# Substitutions in a minibinder against a VanZ-like domain-containing protein

The target is a VanZ-like domain-containing protein from Bacteroidota.

Target sequence: MKYFLPAIVLTLLIAYFSTRGGVSLPVDLMSIDKLEHFFAYFGLAVTFLWGFWKIARLTNRTAWIVFFCCSLYGFGLEIIQYAYFPDRFFELLDIVANICGAFAGLYLFRFFVNKTS

Starting binder sequence: NEISEEEKEEAKEMLAFLKKVLKILKEIAQEVIKTVDHNPDLSPEEKEKIKAAAKILIGMLEAMKELLDEELQ

In silico complex, binder last:
């Protein structure tokens, strides 16, 4: 459990910031908002993977479970935002950024583990 | 051995946590489907898009729950 506290905290933080009406920033097309989505889900994936790695349970199967859970979590939060926060639109790019972030976390974490083993 | 059993139990606790999060998300998605028609800020077209997306999400969450149940065995 202690190795997963960072992941649990980040899960709650993402839920909090996703449900309070979003982040409004003056942004261009490759916006800070999309980077926020990317790095939030990057961090979420990495912290879960780190927890499984610390308890010697990081396998290909558990790594993909983490990726898919992060991706579905992001999808669900986007639906909640669209349903309950009318000044937020359902943006496919947000979903793509969430998935790309989670996958980058998966890839980079597995790369570093393989390099150091 | 004892270290291996402790690590196995901790992994199961985290998989159970993931499953619980997905269950909550499924319940919220089901609530969205029930209540979105009562939101005056949404057009009928937007309401149908939200319900369709929520149904897809529920299906994916159910599939992921089954996968997690297999890991928890």
């Amino acid at each position: 459990m202690k190795y997963f506290l960072p992941a649990i905290v980040l899960t709650l933080l993402i839920a909090y910031f996703s449900t309070r009406g979003g982040v409004s920033l003056p942004v261009d097309l490759m916006s800070i908002d999309k980077l926020e989505h990317f790095f939030a889900y990057f961090g979420l994936a990495v912290t879960f993977l780190w927890g499984f790695w610390k308890i010697a349970r990081l396998t290909n199967r558990t790594a993909w479970i983490v990726f898919f859970c992060c991706s579905l979590y992001g999808f669900g939060l986007e639906i909640i935002q669209y349903a309950y926060f009318p000044d937020r639109f359902f943006e496919l790019l947000d979903i793509v950024a969430n998935i790309c972030g989670a996958f980058a976390g998966l890839y980079l974490f597995r790369f570093f583990v393989n390099k150091t083993s | 051995n004892e270290i291996s059993e402790e690590e196995k139990e901790e992994a199961k606790e985290m998989l159970a946590f993931l499953k619980k999060v997905l269950k909550i998300l499924k319940e919220i998605a089901q609530e969205v489907i029930k209540t979105v028609d009562h939101n005056p800020d949404l057009s009928p077209e937007e309401k149908e898009k939200i319900k369709a997306a929520a149904k897809i999400l529920i299906g994916m969450l159910e599939a992921m729950k089954e996968l997690l149940d297999e890991e928890l065995q």

All structures and binding outcomes here are computational predictions, not experimental measurements.

## Step 1: K to E at position 8, F to E at position 17

In the binder's first helix, K8 rests against target R57 and F17 against target I8. Given these substitutions, the variant is expected to bind more strongly than the starting design, and it becomes the parent sequence. Binder E8 only grazes R57, and E17 has no persistent contact. Removing a positive charge beside the arginine may help, but the contacts do not explain the gain.

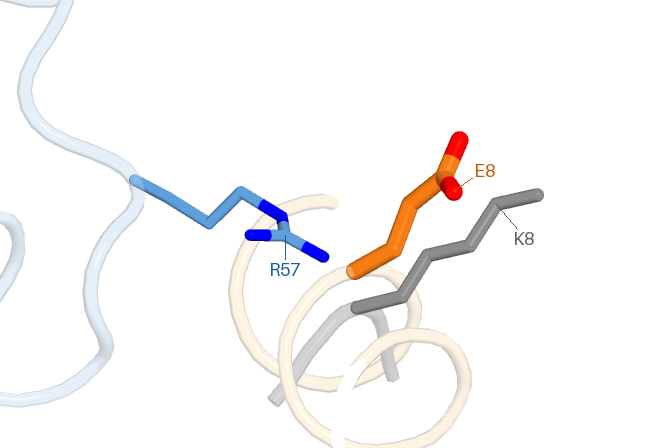
K to E at position 8 near target R57, with the old side chain gray, the new one orange and target residues blue. Dashes in these pictures mark polar contacts in a single prediction; the text goes by what most predictions agree on, which may be fewer bonds.

## Step 2: E to D at position 13, L to F at position 61

Binder E13 brushes target M1, while L61, in the second helix, lies against target L72. With both changes, the binder likely ranks far below the parent sequence, which is retained. No reliable complex is predicted. Phenylalanine may crowd L72, although neither substitution is tested alone.

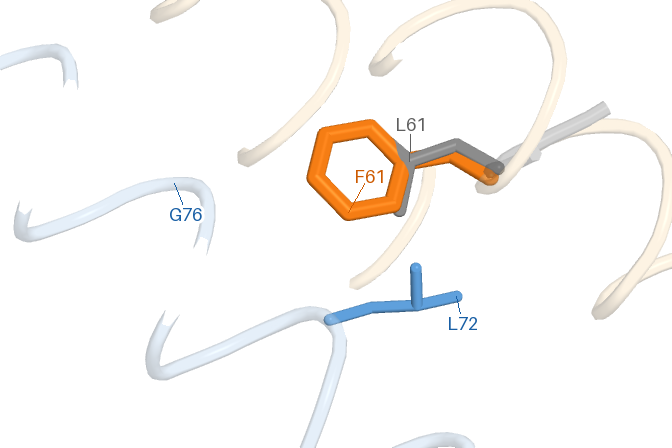
L to F at position 61, overlaid on the parent pose, with target L72 and G76.

## Step 3: D to E at position 41, L to A at position 57

Binder D41, in the loop between the helices, meets target P86, and binder L57 covers target L72, F75 and I79. Swapping in this pair yields a much weaker predicted binder, and it is discarded. Its placement is uncertain, plausibly because alanine leaves that hydrophobic patch uncovered.

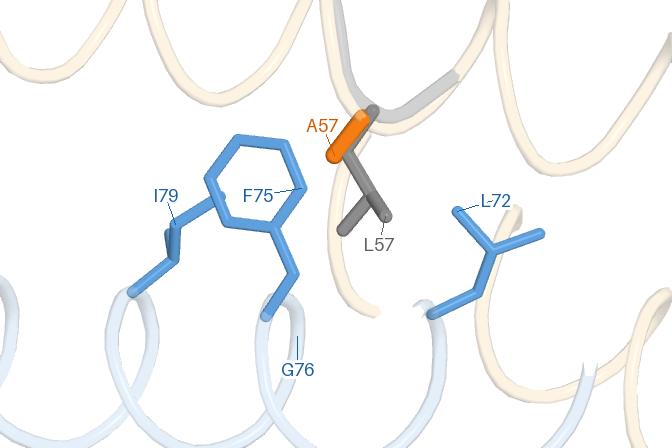
L to A at position 57, overlaid on the parent pose, with target L72, F75, G76 and I79.

## Step 4: E to D at position 10, V to A at position 21, E to S at position 31, L to I at position 68

Binder E10 hydrogen-bonds to the target's M1 backbone and touches I55. Binder V21, E31 and L68 meet target Y73, Y84 (faintly) and I65, respectively. The variant's modelled interaction keeps about the strength of the parent sequence, which stays in place. Binder D10 loses the hydrogen bond and A21 loses Y73, while I68 still reaches I65. The lost contacts appear dispensable, or are offset by new ones elsewhere.

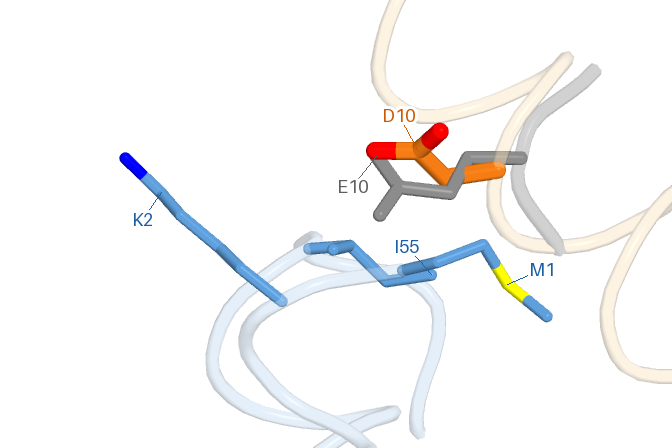
E to D at position 10, with target M1, K2 and I55.

## Step 5: E to W at position 10, K to M at position 49

Binder E10 engages target M1 and I55, whereas binder K49 has no lasting partner. If these substitutions go ahead, the parent sequence is predicted to remain the better binder by far, so it is kept. The variant has no dependable pose. Since aspartate seems tolerated at position 10, tryptophan's bulk is a likelier cause than the lost hydrogen bond, though M49 may contribute.

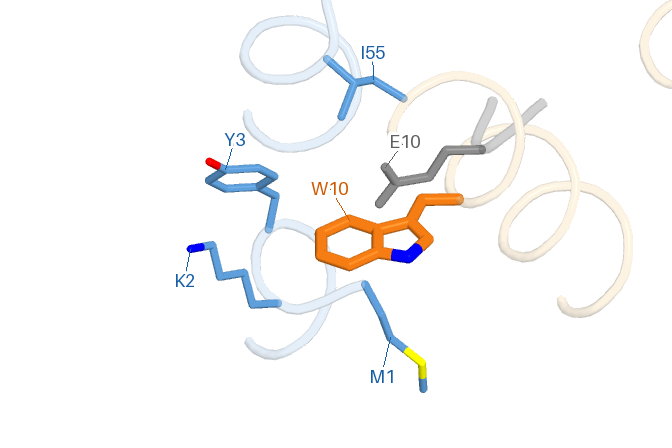
E to W at position 10, with target M1, K2, Y3 and I55.

## Step 6: E to Y at position 8, L to V at position 15

Binder E8 skims target R57, and binder L15 sits against target F52 and I65. Given this pair, binding is expected to fall far short of the parent sequence, and neither change is kept. No clear binding mode emerges. Valine is shorter and less suited to a helix than leucine, so it may fail to span the two target residues.

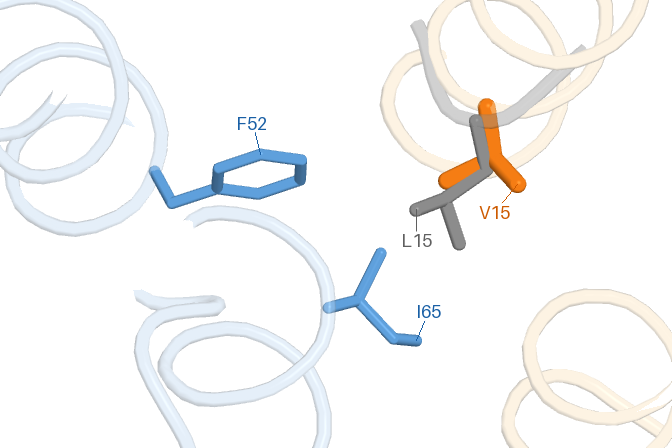
L to V at position 15, overlaid on the parent pose, with target F52 and I65.

## Step 7: L to Q at position 18, L to Y at position 57

Binder L18 contacts target F48 and C69, and binder L57 contacts target L72, F75 and I79. With these substitutions, the variant likely ranks below the parent sequence and is set aside. Binder Y57 keeps those contacts and adds hydrogen bonds to the target backbone at L72 and G76, but Q18 loses F48. Burying polar groups on this nonpolar surface may cost more than the bonds return.

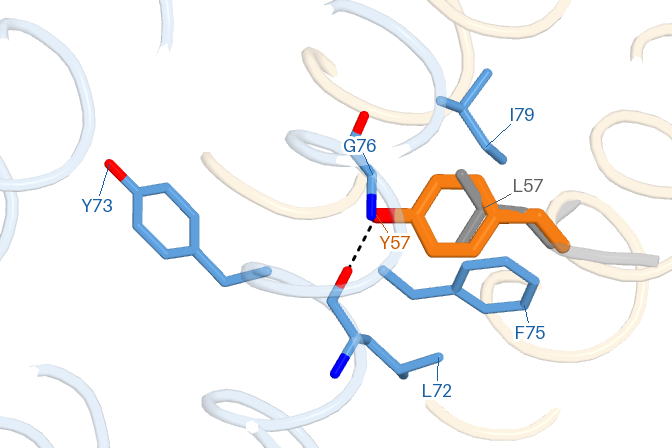
L to Y at position 57, with target L72, Y73, F75, G76 and I79.

## Step 8: L to N at position 22, L to A at position 57

Binder L22 touches target C69, while binder L57 rests on target L72, F75 and I79. Exchanging both leucines produces a far weaker predicted binder, leaving the parent sequence unchanged. The complex cannot be placed reliably. The resemblance to step 3 suggests alanine is too small at position 57, though it is again accompanied by another change.

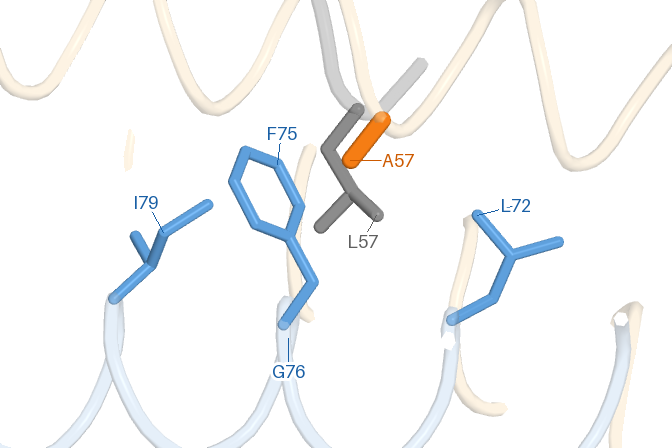
L to A at position 57, with target L72, F75, G76 and I79.

## Step 9: E to Q at position 8, L to M at position 18

Binder E8 lies at the edge of target R57, and binder L18 meets target F48 and C69. The computed interaction roughly matches that of the parent sequence, which is retained. Flexible M18 additionally reaches target F52 and V66, but binder L22 and L42 lose contacts, perhaps cancelling any benefit. Binder Q8 still skims R57, suggesting that a negative charge is not essential there.

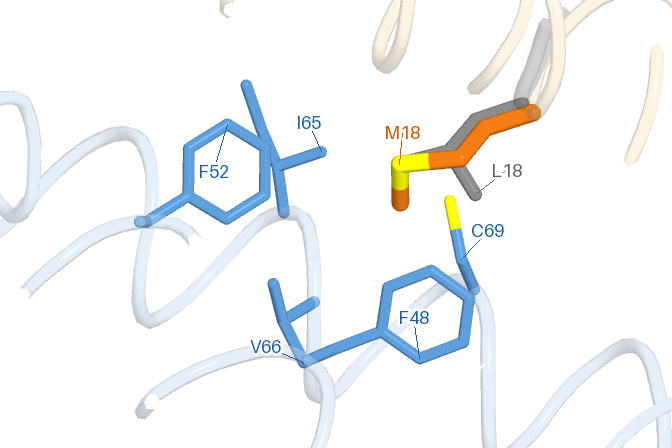
L to M at position 18, with target F48, F52, I65, V66 and C69.

## Step 10: E to Y at position 7, L to Y at position 18, L to V at position 57, E to D at position 71

Binder E7 touches target I55, and binder E71 forms a salt bridge with target R61. The two leucines cover the target patches around F48 and F75. If all four changes are made, the parent sequence is expected to bind far better, and it stands. No trustworthy pose results. Crowding by binder Y18 and underfilling by V57 are both plausible but cannot be separated.

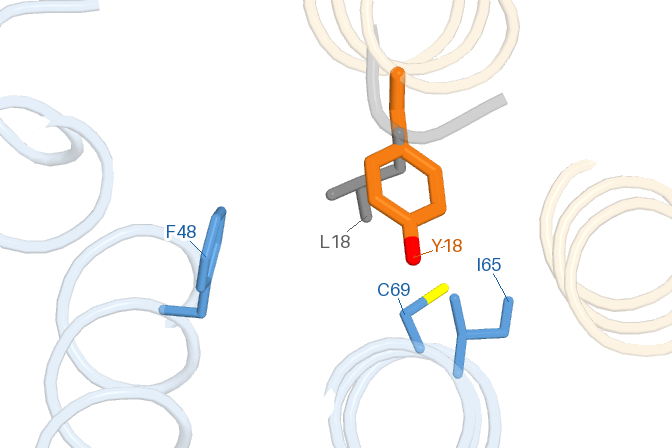
L to Y at position 18, overlaid on the parent pose, with target F48, I65 and C69.

## Step 11: V to I at position 32, A to L at position 53

Binder V32, in the first helix, contacts target A83 and Y84; A53, in the second, contacts target F75 and I79. Given these substitutions, the variant is expected to surpass the parent sequence, and both are carried forward. Binder I32 now also reaches target I80, and L53 reaches target F90. The larger aliphatic side chains probably fill spare hydrophobic space.

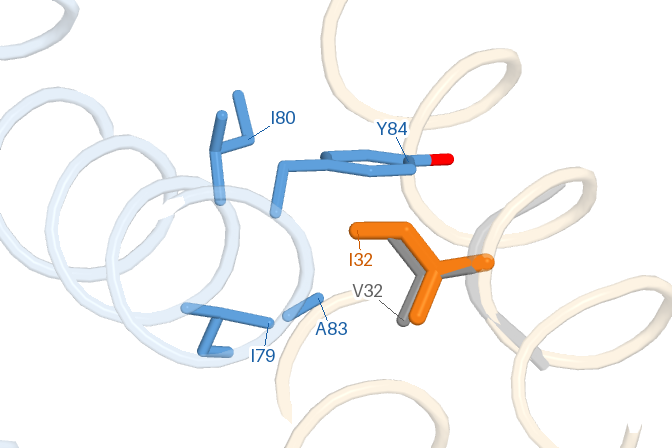
V to I at position 32, with target I79, I80, A83 and Y84.

## Step 12: E to L at position 17, I to Y at position 32

Binder E17 is in slight contact with target M1, and binder I32 nestles among target I80, A83 and Y84. With this pair, the binder likely ranks far below the parent sequence and is dropped. Its orientation on the target is unresolved. The space that accepts isoleucine may be too tight for tyrosine, although L17 could share responsibility.

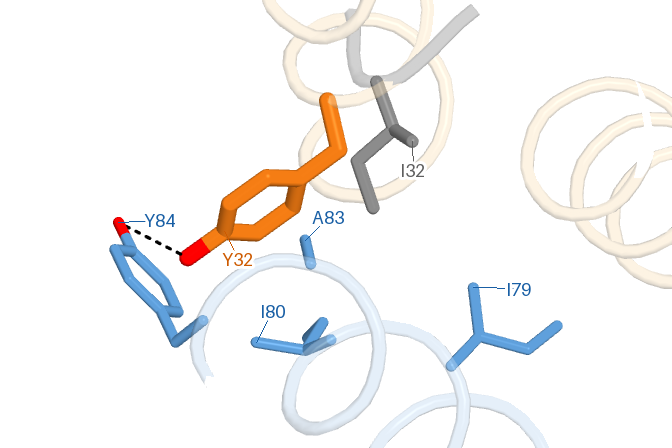
I to Y at position 32, with target I79, I80, A83 and Y84.

## Step 13: I to Y at position 50, E to K at position 71

Binder I50 lies against target Y82 and A83, while binder E71 pairs with target R61 and touches I65. Introducing both changes gives a much weaker predicted binder, so the parent sequence remains. No credible complex forms in the model. Lysine would replace attraction to R61 with repulsion, and tyrosine may overfill its site.

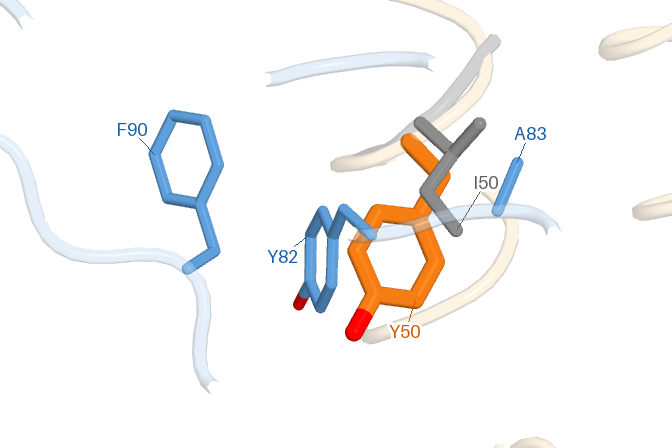
I to Y at position 50, overlaid on the parent pose, with target Y82, A83 and F90.

## Step 14: E to G at position 7, L to K at position 42, E to Q at position 46, L to F at position 57

Binder E7 touches target I55, loop residue L42 grazes target Y82 and A83, and binder E46 meets Y82. Binder L57 covers target F75, G76 and I79. The modelled interaction gains strength over the parent sequence, and this variant replaces it. Binder K42 hydrogen-bonds to the target backbone at Y82, F85 and R88, while F57 adds target L72. Binder Q46 keeps Y82, and G7 makes little contact. Lysine probably caps exposed carbonyls at the end of the target helix, and phenylalanine may fill the hollow over G76, but neither effect is isolated.

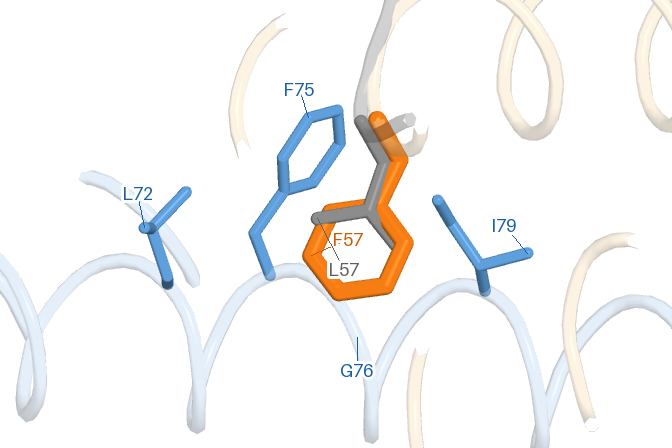
L to F at position 57, with target L72, F75, G76 and I79.

## Step 15: E to L at position 17, K to Y at position 42, L to V at position 53, F to S at position 57

Binder E17 brushes target M1, K42 bonds to the target backbone around F85, and L53 and F57 cover the target surface around F75 and I79. If these substitutions proceed, the parent sequence is predicted to bind far better, so it is retained. Binder Y42 keeps only the hydrogen bond to target Y82, V53 loses Y82, S57 touches only target F75, and L17 has no stable partner. Polar anchoring and hydrophobic coverage thus appear to erode together.

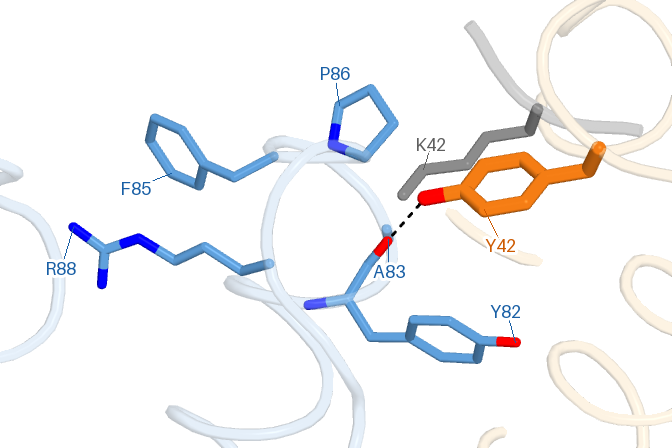
K to Y at position 42, with target Y82, A83, F85, P86 and R88.

## Step 16: D to M at position 41, I to F at position 50

Binder D41 touches target P86, and binder I50 contacts target Y82 and A83. Given this pair, binding is expected to fall short of the parent sequence, and it is not adopted. Binder M41 keeps P86 and F50 adds target I79, but the hydrogen bonds from binder N39 to target A83 and from K42 to target F85 disappear. Either change may displace the binder loop.

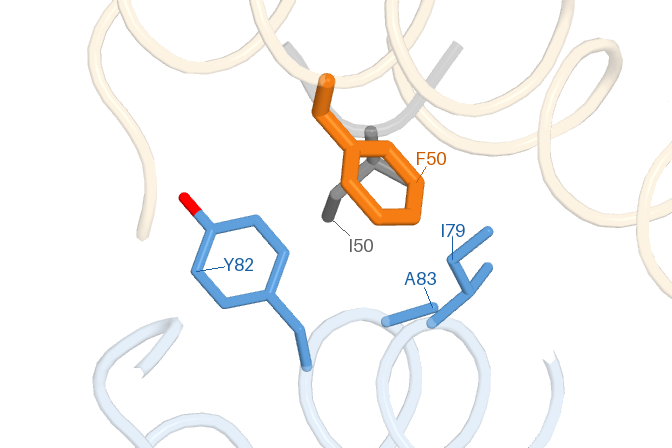
I to F at position 50, with target I79, Y82 and A83.

## Step 17: M to F at position 14, L to R at position 25

Binder M14 sits among target M1, F4, F48 and F52, and binder L25 rests on target Y73. With these substitutions, the variant likely ranks far below the parent sequence and is discarded. Both new residues keep the same partners, but binder L15 and L18 lose target I65 and F48, respectively. A rigid ring may shift the first helix, or arginine may bring charge into a nonpolar region.

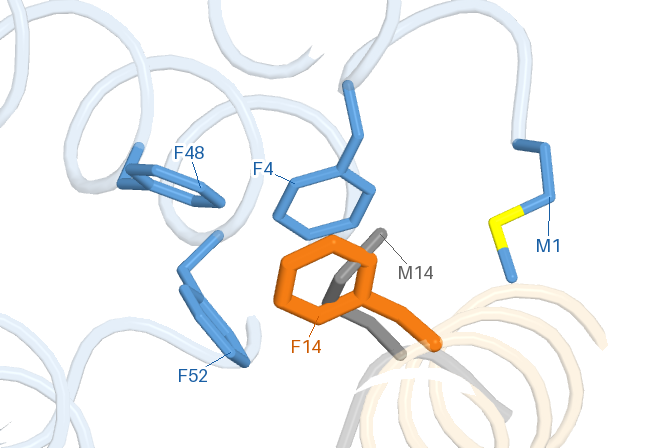
M to F at position 14, with target M1, F4, F48 and F52.

## Step 18: L to E at position 67, L to F at position 68

Both leucines, near the binder's C terminus, contact target I65. Replacing them gives a weaker predicted binder, so the parent sequence is kept. Binder E67 trades I65 for a salt bridge and a backbone hydrogen bond with target R61, while F68 reaches target C69 and binder M64 loses it. The new polar contacts may not repay the disturbed hydrophobic packing.

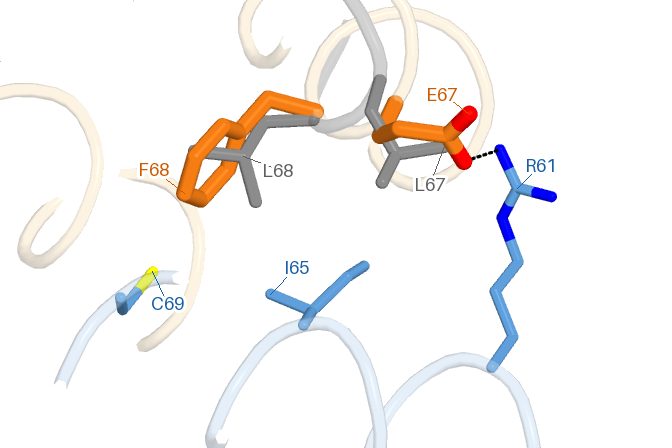
L to E at position 67 and L to F at position 68, with target R61, I65 and C69.

## Step 19: K to E at position 42, L to V at position 68

Binder K42 hydrogen-bonds to the backbone of target Y82, F85 and R88, and binder L68 lies against target I65. The computed interaction loses strength against the parent sequence, which is retained. Binder E42 loses these bonds, as expected of a carboxylate that cannot donate to carbonyls, and the shorter V68 hardly reaches I65. Both losses probably contribute.

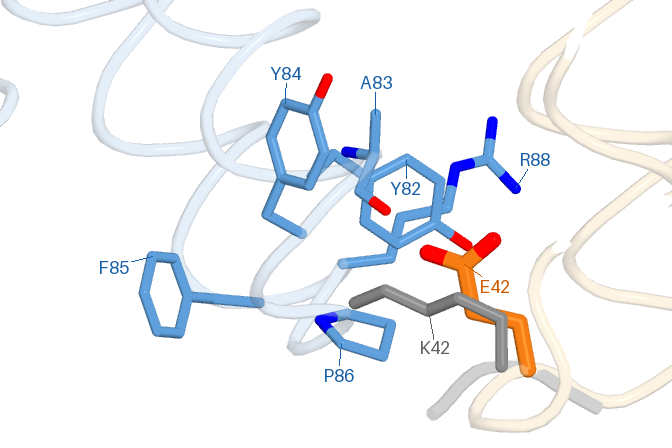
K to E at position 42, with target Y82, A83, Y84, F85, P86 and R88.

## Final design and target preferences

The best design is the step 14 variant, which also carries the substitutions from steps 1 and 11. It is predicted to bind far better than the starting design, with a confidently modelled interface.

Final binder sequence: NEISEEGEEEAKEMLAELKKVLKILKEIAQEIIKTVDHNPDKSPEQKEKIKALAKIFIGMLEAMKELLDEELQ

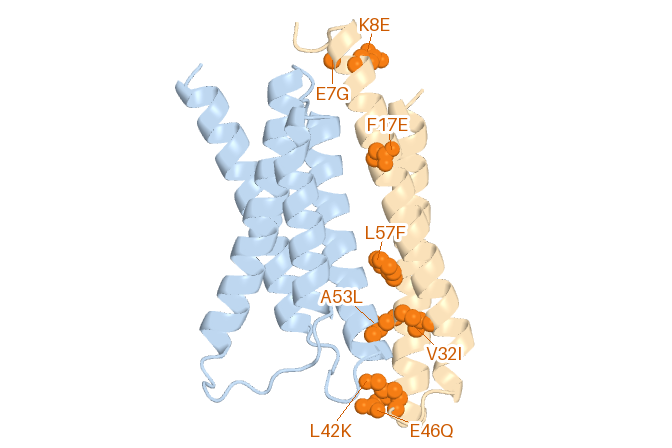
The whole final complex, with the target pale blue, the binder pale orange and side chains that differ from the start as orange spheres.

Because every step combines substitutions, preferences at single positions are inferred. The predictions favor a long hydrophobic face, with binder M14, L15 and L18 over target F48, F52 and I65, L25 on target Y73, and M60, L61, M64, L67 and L68 along target L72 and I65. Methionine appears tolerated at binder position 18, and isoleucine at 68. Around target F75, I79 and I80, they favor fuller nonpolar side chains: isoleucine at binder position 32, leucine at 53 and phenylalanine at 57.

Polar groups are favored at the ends of this face, notably binder K42 and N39 against the target backbone between Y82 and R88, and glutamate at binder position 71 near target R61. The predictions disfavor small residues at binder position 57, polar replacements within the hydrophobic face, charge reversal at 42 or 71, and aromatic rings at 10, 14, 18, 32, 50, 61 and 68. Additional contacts alone do not ensure stronger predicted binding, particularly when neighboring ones are lost.